Scientist: A tryptophan lies among the strands that form our site on small ribosomal subunit protein bS6, from Chloroflexota.

The target is: MANSDLREYELVFIVQPEMDEQGVAAINDRVGQIVNAQSGSITTTEMWGRRALAYPIGKFFEGQYVLHRFQMLPEAAGEIDRLLRFNENVIRYLLIRTDE

The starting minibinder is: QKYPKFTDEDIEKLFTSENVKEIAKEIRERTGKKPEEISSIEIIRVIAKILVGKLIPGIELSEEEEFAQASELIGADAELLKELIKKVRKELQ

Predicted starting complex, target first:
């Protein structure tokens, strides 16, 4: 059943602290949509809470950490990048391939 | 600012076998997890701790300070950090 082209990923992103739970959930839903459209699935979502930033970004001294683990076709990495890059509420993000 | 900003050169210095092993050892001691259970956030936090320790010998970071420093790594040169994480993951195997 495993698609041999699927790769394993972790996505870490930091959302500005004033965004409510519905706003964060909307970002999470969009990530899931992209992953699912690329034959993948989200295996875990972890909300690591509000954490201080070493240096403020704009007016924000804190951010909300989100971690997703998932499998998807690697062709979708650019779409994940575009989603997060163009979201003004995402302070920082990093998409990491975790399989060898 | 409490701690120095990381440069690419600071991160590049961590690529030695000795430093990769130090990072892996701290992750094992801290988490006790199987390699596949260790998140990239956990790895990034340890990298941040070790980087700060090399820039300011003797310093101890709280968990909150580790997350704060990790935020700088997440926004830094992503390709260099990803390569270091990959080496650390191999060492953890």
């Amino acid at each position: 059943m495993a698609n041999s082209d699927l790769r394993e990923y972790e996505l870490v992103f930091i959302v500005q602290p004033e965004m409510d739970e519905q706003g964060v959930a909307a970002i999470n839903d969009r990530v899931g949509q992209i992953v699912n459209a690329q034959s993948g699935s989200i295996t875990t979502t972890e909300m690591w809470g509000r954490r201080a930033l070493a240096y403020p970004i704009g007016k924000f001294f804190e951010g909300q950490y989100v971690l997703h683990r998932f499998q998807m076709l690697p062709e979708a990495a650019g779409e994940i990048d575009r989603l997060l890059r163009f979201n003004e509420n995402v302070i920082r993000y990093l998409l990491i391939r975790t399989d060898e | 600012q409490k701690y120095p900003k990381f440069t690419d050169e600071d991160i590049e210095k961590l690529f030695t076998s000795e430093n990769v092993k130090e990072i892996a050892k701290e992750i094992r001691e801290r988490t006790g997890k199987k390699p596949e259970e260790i998140s990239s956030i956990e790895i990034i936090r340890v990298i941040a701790k070790i980087l700060v320790g090399k820039l300011i010998p003797g310093i101890e970071l709280s968990e909150e300070e580790e997350f704060a420093q990790a935020s700088e790594l997440i926004g830094a040169d992503a390709e260099l950090l990803k390569e270091l994480i990959k080496k650390v993951r191999k060492e953890l195997q």

Colleague: The structures are computed, and each swap's effect comes from interface scoring rather than experiment.

Scientist: What does Q1L do, at the binder's tip?

Colleague: Gln1 has no steady target contact, and the variant scores level with the start. Leucine finds no partner either, while binder Glu72 loses its salt bridge to target Arg92. The start stays.

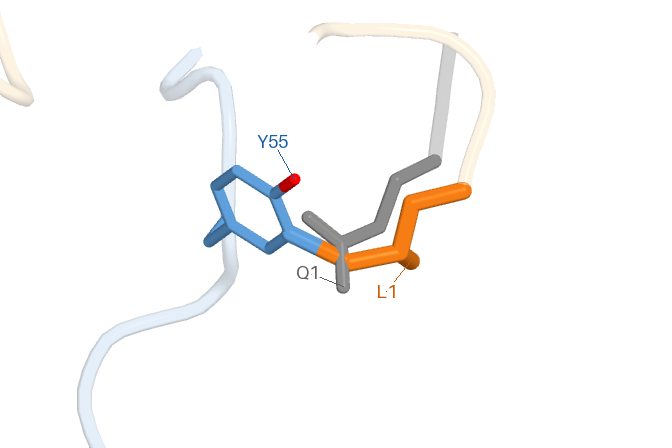
Q1L near Tyr55, with the old side chain gray, the new one orange and the target blue. Dashes in these pictures mark polar contacts in a single prediction; the text follows the consensus of the predictions, so the two can differ.

Scientist: And I27L, V52Y and E72V together?

Colleague: Only Glu72 touches the target, at Ala54, Tyr55 and Arg92. Predicted binding is about the same, so these aren't kept. Val72 retains only Tyr55, and hydrogen bonds to target Ala54 and Tyr55 disappear. New contacts with target Trp48, Arg51 and Leu94 may compensate.

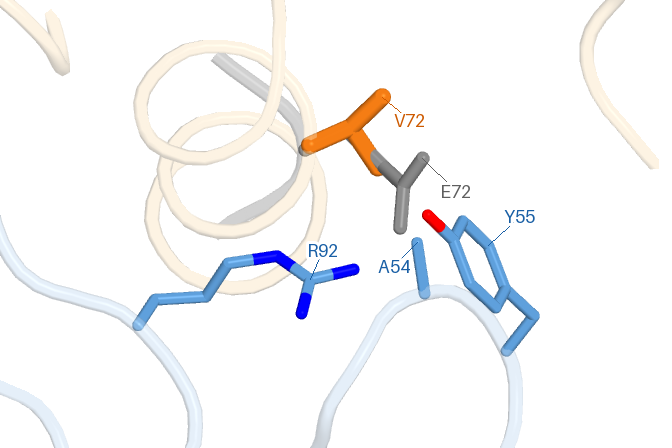
E72V beside target Ala54, Tyr55 and Arg92.

Scientist: What about E37D, E64D and F67V?

Colleague: Glu37's backbone bonds to target Arg69, Glu64 pairs with target Arg51, and Phe67 lies against target Trp48, Arg51 and Tyr65. The variant ties in silico, leaving the start in place. Asp37 only grazes Arg69, but Asp64 keeps the salt bridge and Val67 keeps phenylalanine's partners, suggesting a smaller hydrophobic group can serve.

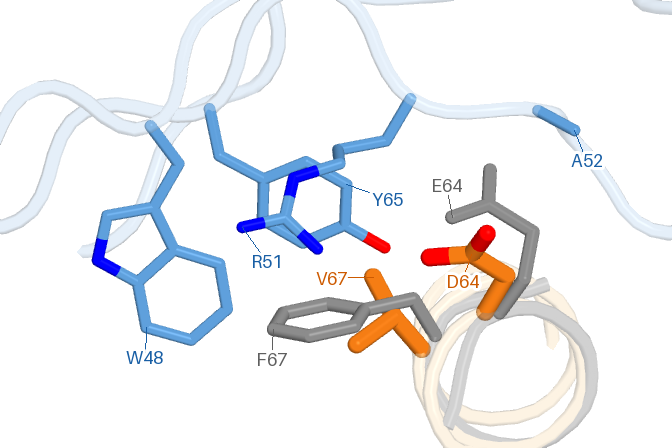
F67V and E64D with target Trp48, Arg51 and Tyr65.

Scientist: How does P4I fare?

Colleague: Pro4, in the binder's opening loop, brushes target Tyr55. The variant outperforms the start in silico and becomes the best design so far. Isoleucine also makes little contact, but binder Tyr3 now rests against Tyr55, although binder Lys5 loses its hydrogen bond there. Removing proline's constraint may let the loop settle differently.

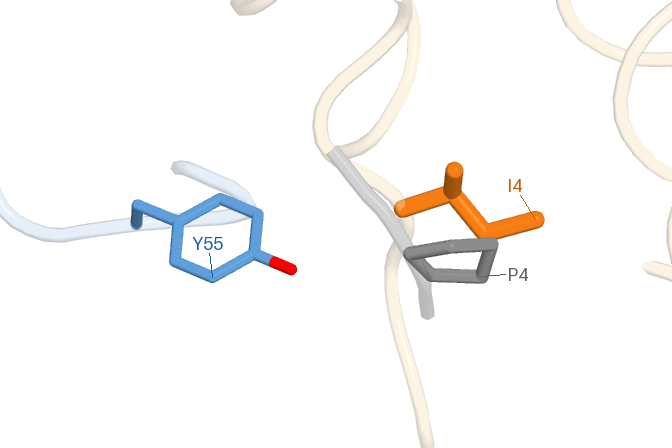
P4I beside target Tyr55.

Scientist: With Ile4 carried forward, what does Y3A do?

Colleague: Tyr3 lies against target Ala54 and Tyr55, its backbone bonding to the latter. The swap is expected to hurt. Alanine keeps those contacts, so the cost may come from covering less surface than a ring does.

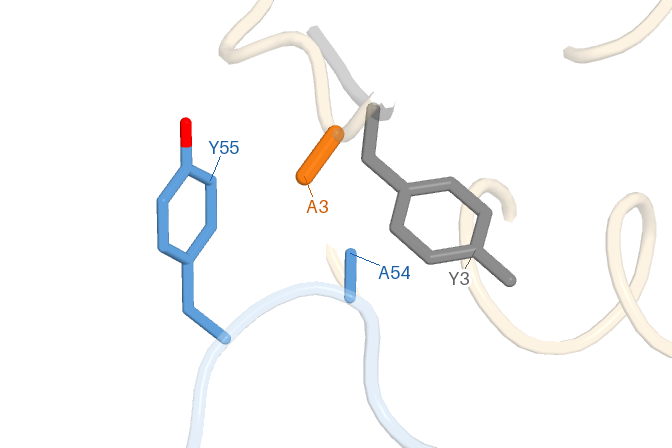
Y3A with target Ala54 and Tyr55.

Scientist: And L81F, in the binder's fifth helix?

Colleague: Leu81 just reaches target Leu94. The score hardly moves, and leucine stays. Phenylalanine settles against Leu94 and binder Ile85 meets target Ile96, so extra contact need not bring a gain.

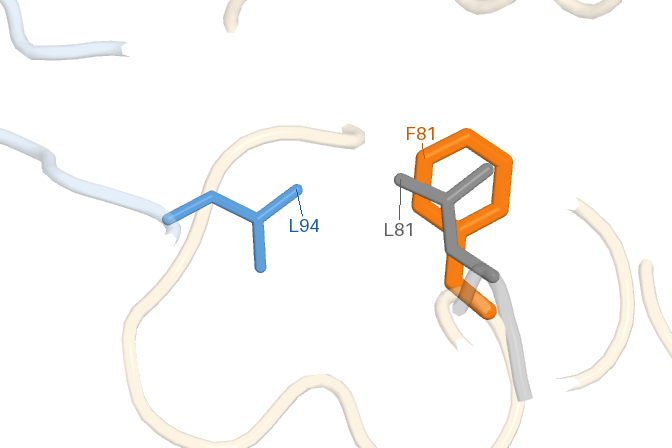
L81F beside target Leu94.

Scientist: What happens with K5R, E72F and K82L?

Colleague: Lys5 and Glu72 touch target Tyr55, while Lys82 lies along target Leu94 and bonds to the backbone of target Leu95. This is expected to be a far weaker binder. Arg5 and Phe72 still touch Tyr55, but binder Tyr3 stops packing there. Leu82 adds target Ile96 but cannot supply lysine's hydrogen bond, and binder Ala76 loses its backbone bond to target Tyr93. Any of these losses could contribute.

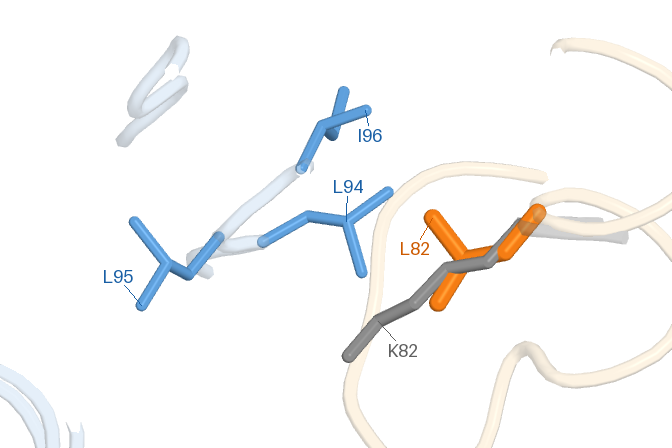
K82L with target Leu94, Leu95 and Ile96.

Scientist: And E36W, A68V and E72M?

Colleague: Glu36's backbone bonds to target Arg69, and Glu72 touches target Tyr55. Ala68 nestles against target Ala52 and Leu53, bonding backbone to backbone with Ala54. The variant is far inferior by the score. Trp36 and Val68 lose those bonds, Met72 shifts to Ala54, and binder Tyr3 loses its bond to Tyr55. Added bulk may hold the backbones apart, though no swap is isolated.

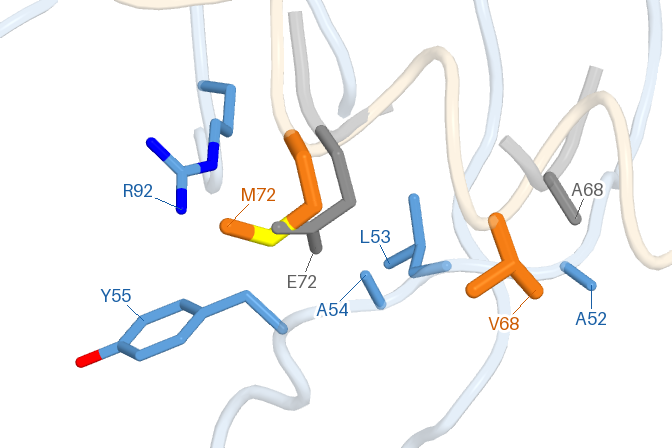
A68V and E72M with target Ala52, Leu53, Ala54 and Tyr55.

Scientist: What of I4P, F67Q and I74L?

Colleague: Ile4 grazes target Tyr55, Phe67 covers target Trp48, Arg51 and Tyr65, and Ile74 contacts target Arg92 and Tyr93. The combination is predicted to destabilize the complex greatly. Gln67 loses Trp48, Leu74 shifts toward target Val12 and Ile14, and with proline back, binder Tyr3 loses its packing. The causes can't be separated here.

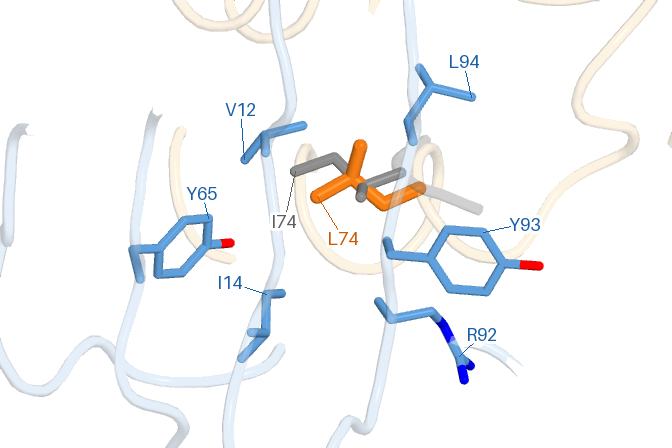
I74L among target Val12, Ile14, Arg92 and Tyr93.

Scientist: What does F67S do alone?

Colleague: Phe67 reaches from the fourth helix to target Trp48, Arg51 and Tyr65. The variant underperforms badly in silico. Serine keeps only the backbone bond to Tyr65, and is probably too small and polar to cover this aromatic patch.

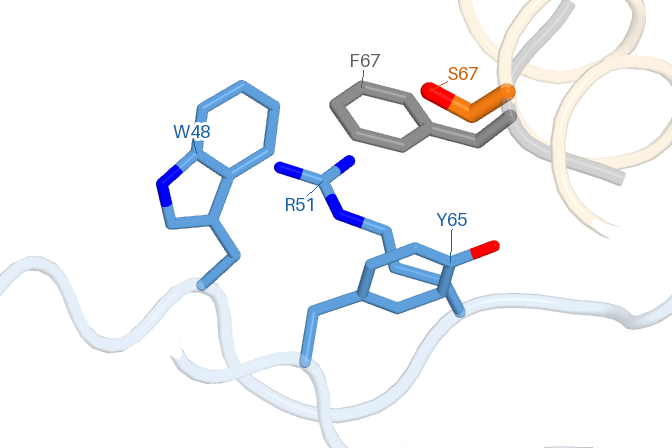
F67S with target Trp48, Arg51 and Tyr65.

Scientist: And Y3E?

Colleague: Tyr3 sits against target Ala54 and Tyr55. This swap is expected to hurt greatly. Glutamate still touches Tyr55 but loses Ala54 and the backbone bond. A charge seems to suit this surface even less than alanine's methyl group.

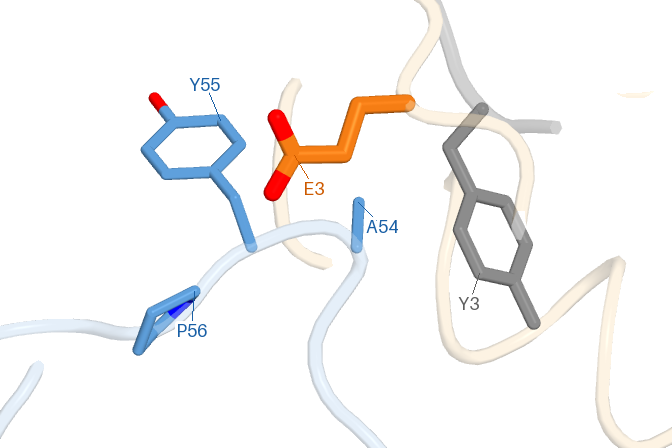
Y3E with target Ala54, Tyr55 and Pro56.

Scientist: How about the charge reversal E37K?

Colleague: Glu37 bonds to target Arg69 through its backbone. Predicted binding is essentially unchanged, and the swap isn't kept. Lysine makes the same bond, which probably explains why charge matters little here.

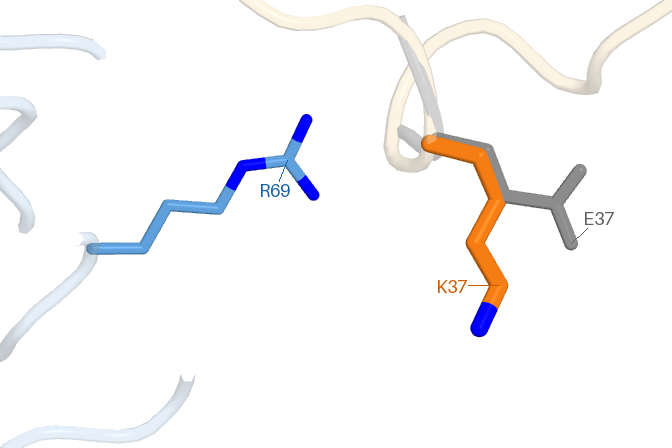
E37K beside target Arg69.

Scientist: And next door, E36D?

Colleague: Glu36 also offers its backbone to target Arg69. The variant scores alongside the best design so far, which stays. Aspartate scarcely reaches Arg69, suggesting this bond is dispensable.

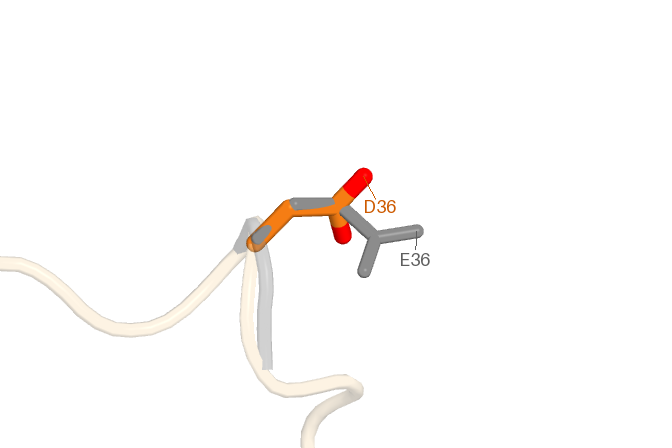
E36D, with no target residue near enough to draw.

Scientist: What do K5Y, S39D and I44W do?

Colleague: Lys5 touches target Tyr55, Ser39 skims target Glu10, Trp48, Leu67 and Arg69, and Ile44 grazes target Leu94. A much weaker binder is expected. Tyr5 keeps Tyr55, Trp44 reaches target Val12, and Asp39 pairs with Arg69 but approaches the negative Glu10. Hydrogen bonds to target Ala54 also vanish. Repulsion or bulk may be displacing the binder.

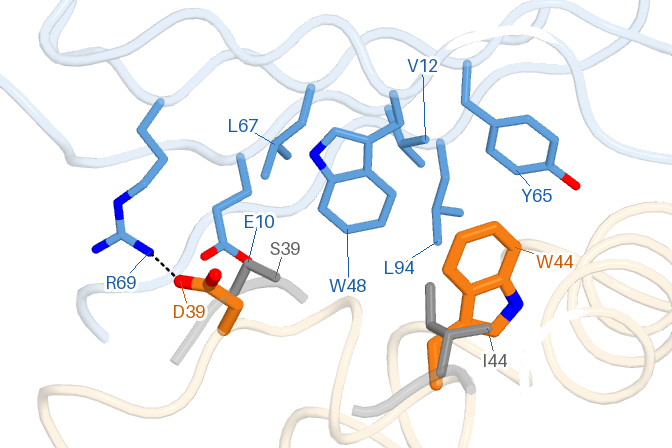
S39D and I44W with target Glu10, Val12, Arg69 and Leu94.

Scientist: And F67K?

Colleague: That replaces the ring lying on target Trp48, Arg51 and Tyr65. The variant is far inferior by the score. No reliable bound structure emerges, so its contacts are unknown, though a positive charge beside Arg51 is plausibly unfavorable.

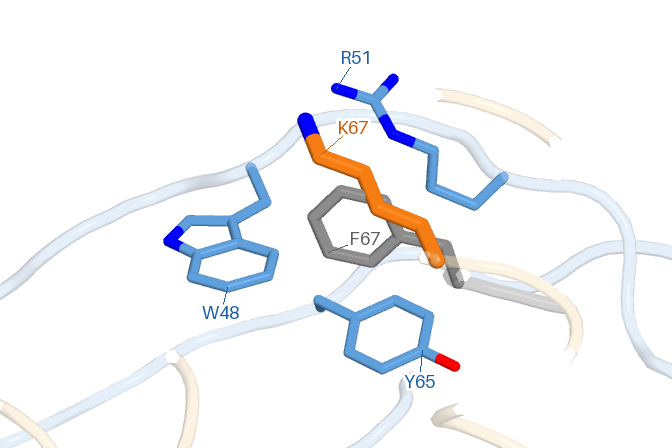
F67K with target Trp48, Arg51 and Tyr65.

Scientist: What about E36S, S40T and I41L?

Colleague: Glu36's backbone bonds to target Arg69. In the third helix, Ser40 bonds to target Glu10, and Ile41 touches target Val12, Trp48 and Tyr65. The set is predicted to stabilize the complex, giving a new best design so far. Ser36 and Leu41 keep the same partners. Thr40 preserves the hydrogen bonds and adds packing against Glu10 and target Ile96, which binder Lys82, Ile85 and Lys86 now also reach. Threonine's extra methyl may help, but the credit belongs to the set.

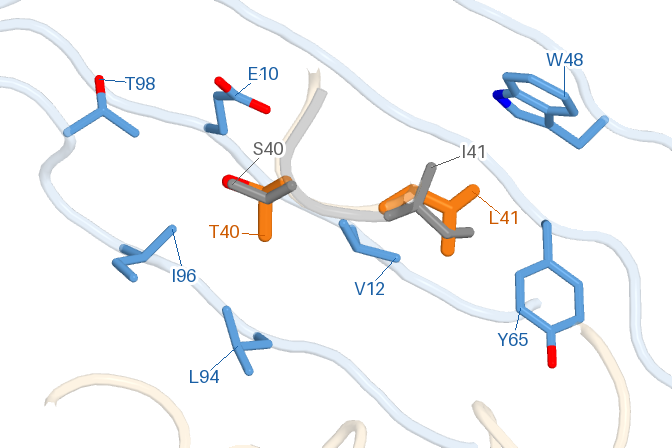
S40T and I41L with target Glu10, Val12, Trp48 and Ile96.

Scientist: On that background, how do I4Y, I38R and L81W fare?

Colleague: The old residues touch the target only lightly: Ile4 at Tyr55, Ile38 at Glu10 and Arg69, and Leu81 at Leu94. The variant underperforms severely in silico. Its placement is too uncertain to explain why, though larger side chains may not fit.

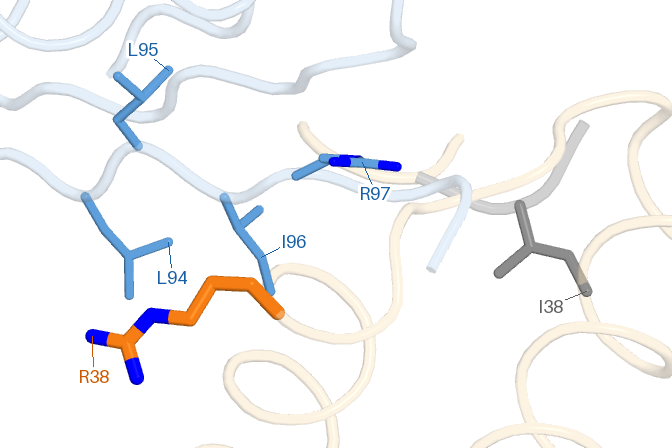
I38R laid onto the earlier design's pose, near target Leu94, Leu95, Ile96 and Arg97.

Scientist: And F67Q by itself?

Colleague: Phe67 still covers target Trp48, Arg51 and Tyr65. The swap is predicted to destabilize the complex sharply. Glutamine hydrogen-bonds to Tyr65 but leaves Trp48, and binder Glu64 loses its salt bridge to Arg51. A polar bond apparently cannot replace the hydrophobic contact that valine preserves.

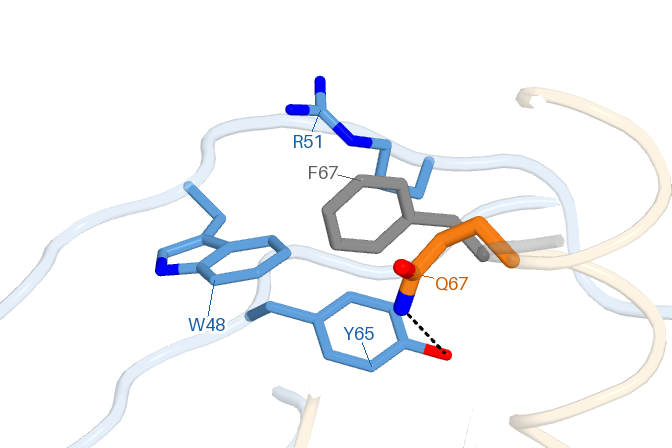
F67Q with target Trp48, Arg51 and Tyr65.

Scientist: What happens with I38Y, S71L and A78L?

Colleague: Ile38 brushes target Glu10 and Arg69, Ala78 grazes target Leu94, and Ser71 bonds to the backbone of target Ala54. Together the swaps are expected to hurt greatly, and the model cannot place the binder reliably. Leucine lacks serine's hydroxyl, which may matter, but all three swaps add bulk.

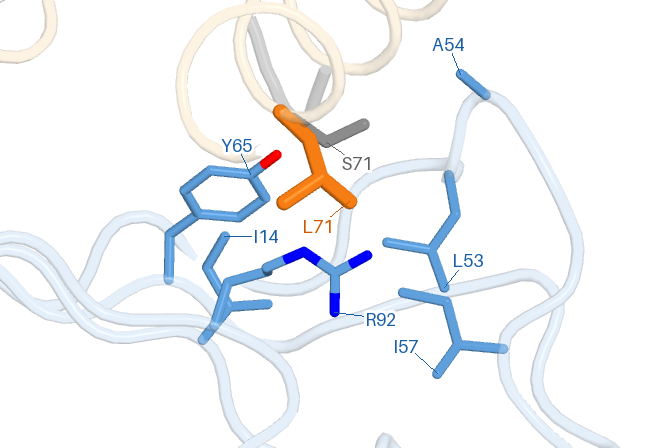
S71L among target Leu53, Ala54, Tyr65 and Arg92.

Scientist: Which design is best overall?

Colleague: The one carrying P4I, E36S, S40T and I41L. It is far superior to the start by the score, with a confidently predicted interface.

Its sequence is: QKYIKFTDEDIEKLFTSENVKEIAKEIRERTGKKPSEISTLEIIRVIAKILVGKLIPGIELSEEEEFAQASELIGADAELLKELIKKVRKELQ

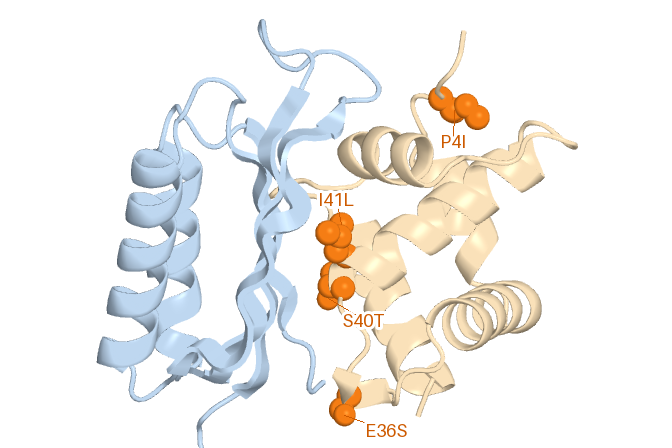
The final complex, with the target pale blue, the binder pale orange and the changed side chains as orange spheres.

Scientist: So what does this target want from a binder?

Colleague: The predictions favor a hydrophobic side chain at binder position 67, against target Trp48 and Tyr65, with aliphatic Leu41 on the same patch and an acidic residue at 64 facing target Arg51. At target Ala54 and Tyr55, they favor the binder's aromatic Tyr3 followed by isoleucine, with small Ala68 and Ser71 supplying hydrogen bonds. Along the strands, they favor binder Thr40 bonding to target Glu10 and binder Lys82 reaching the backbone of target Leu95. Of these binder positions, only 3, 4 and 67 have support from single swaps.

They disfavor polar or charged residues at binder position 67, alanine or glutamate at 3 and, less certainly, added bulk where the binder approaches target Ala54.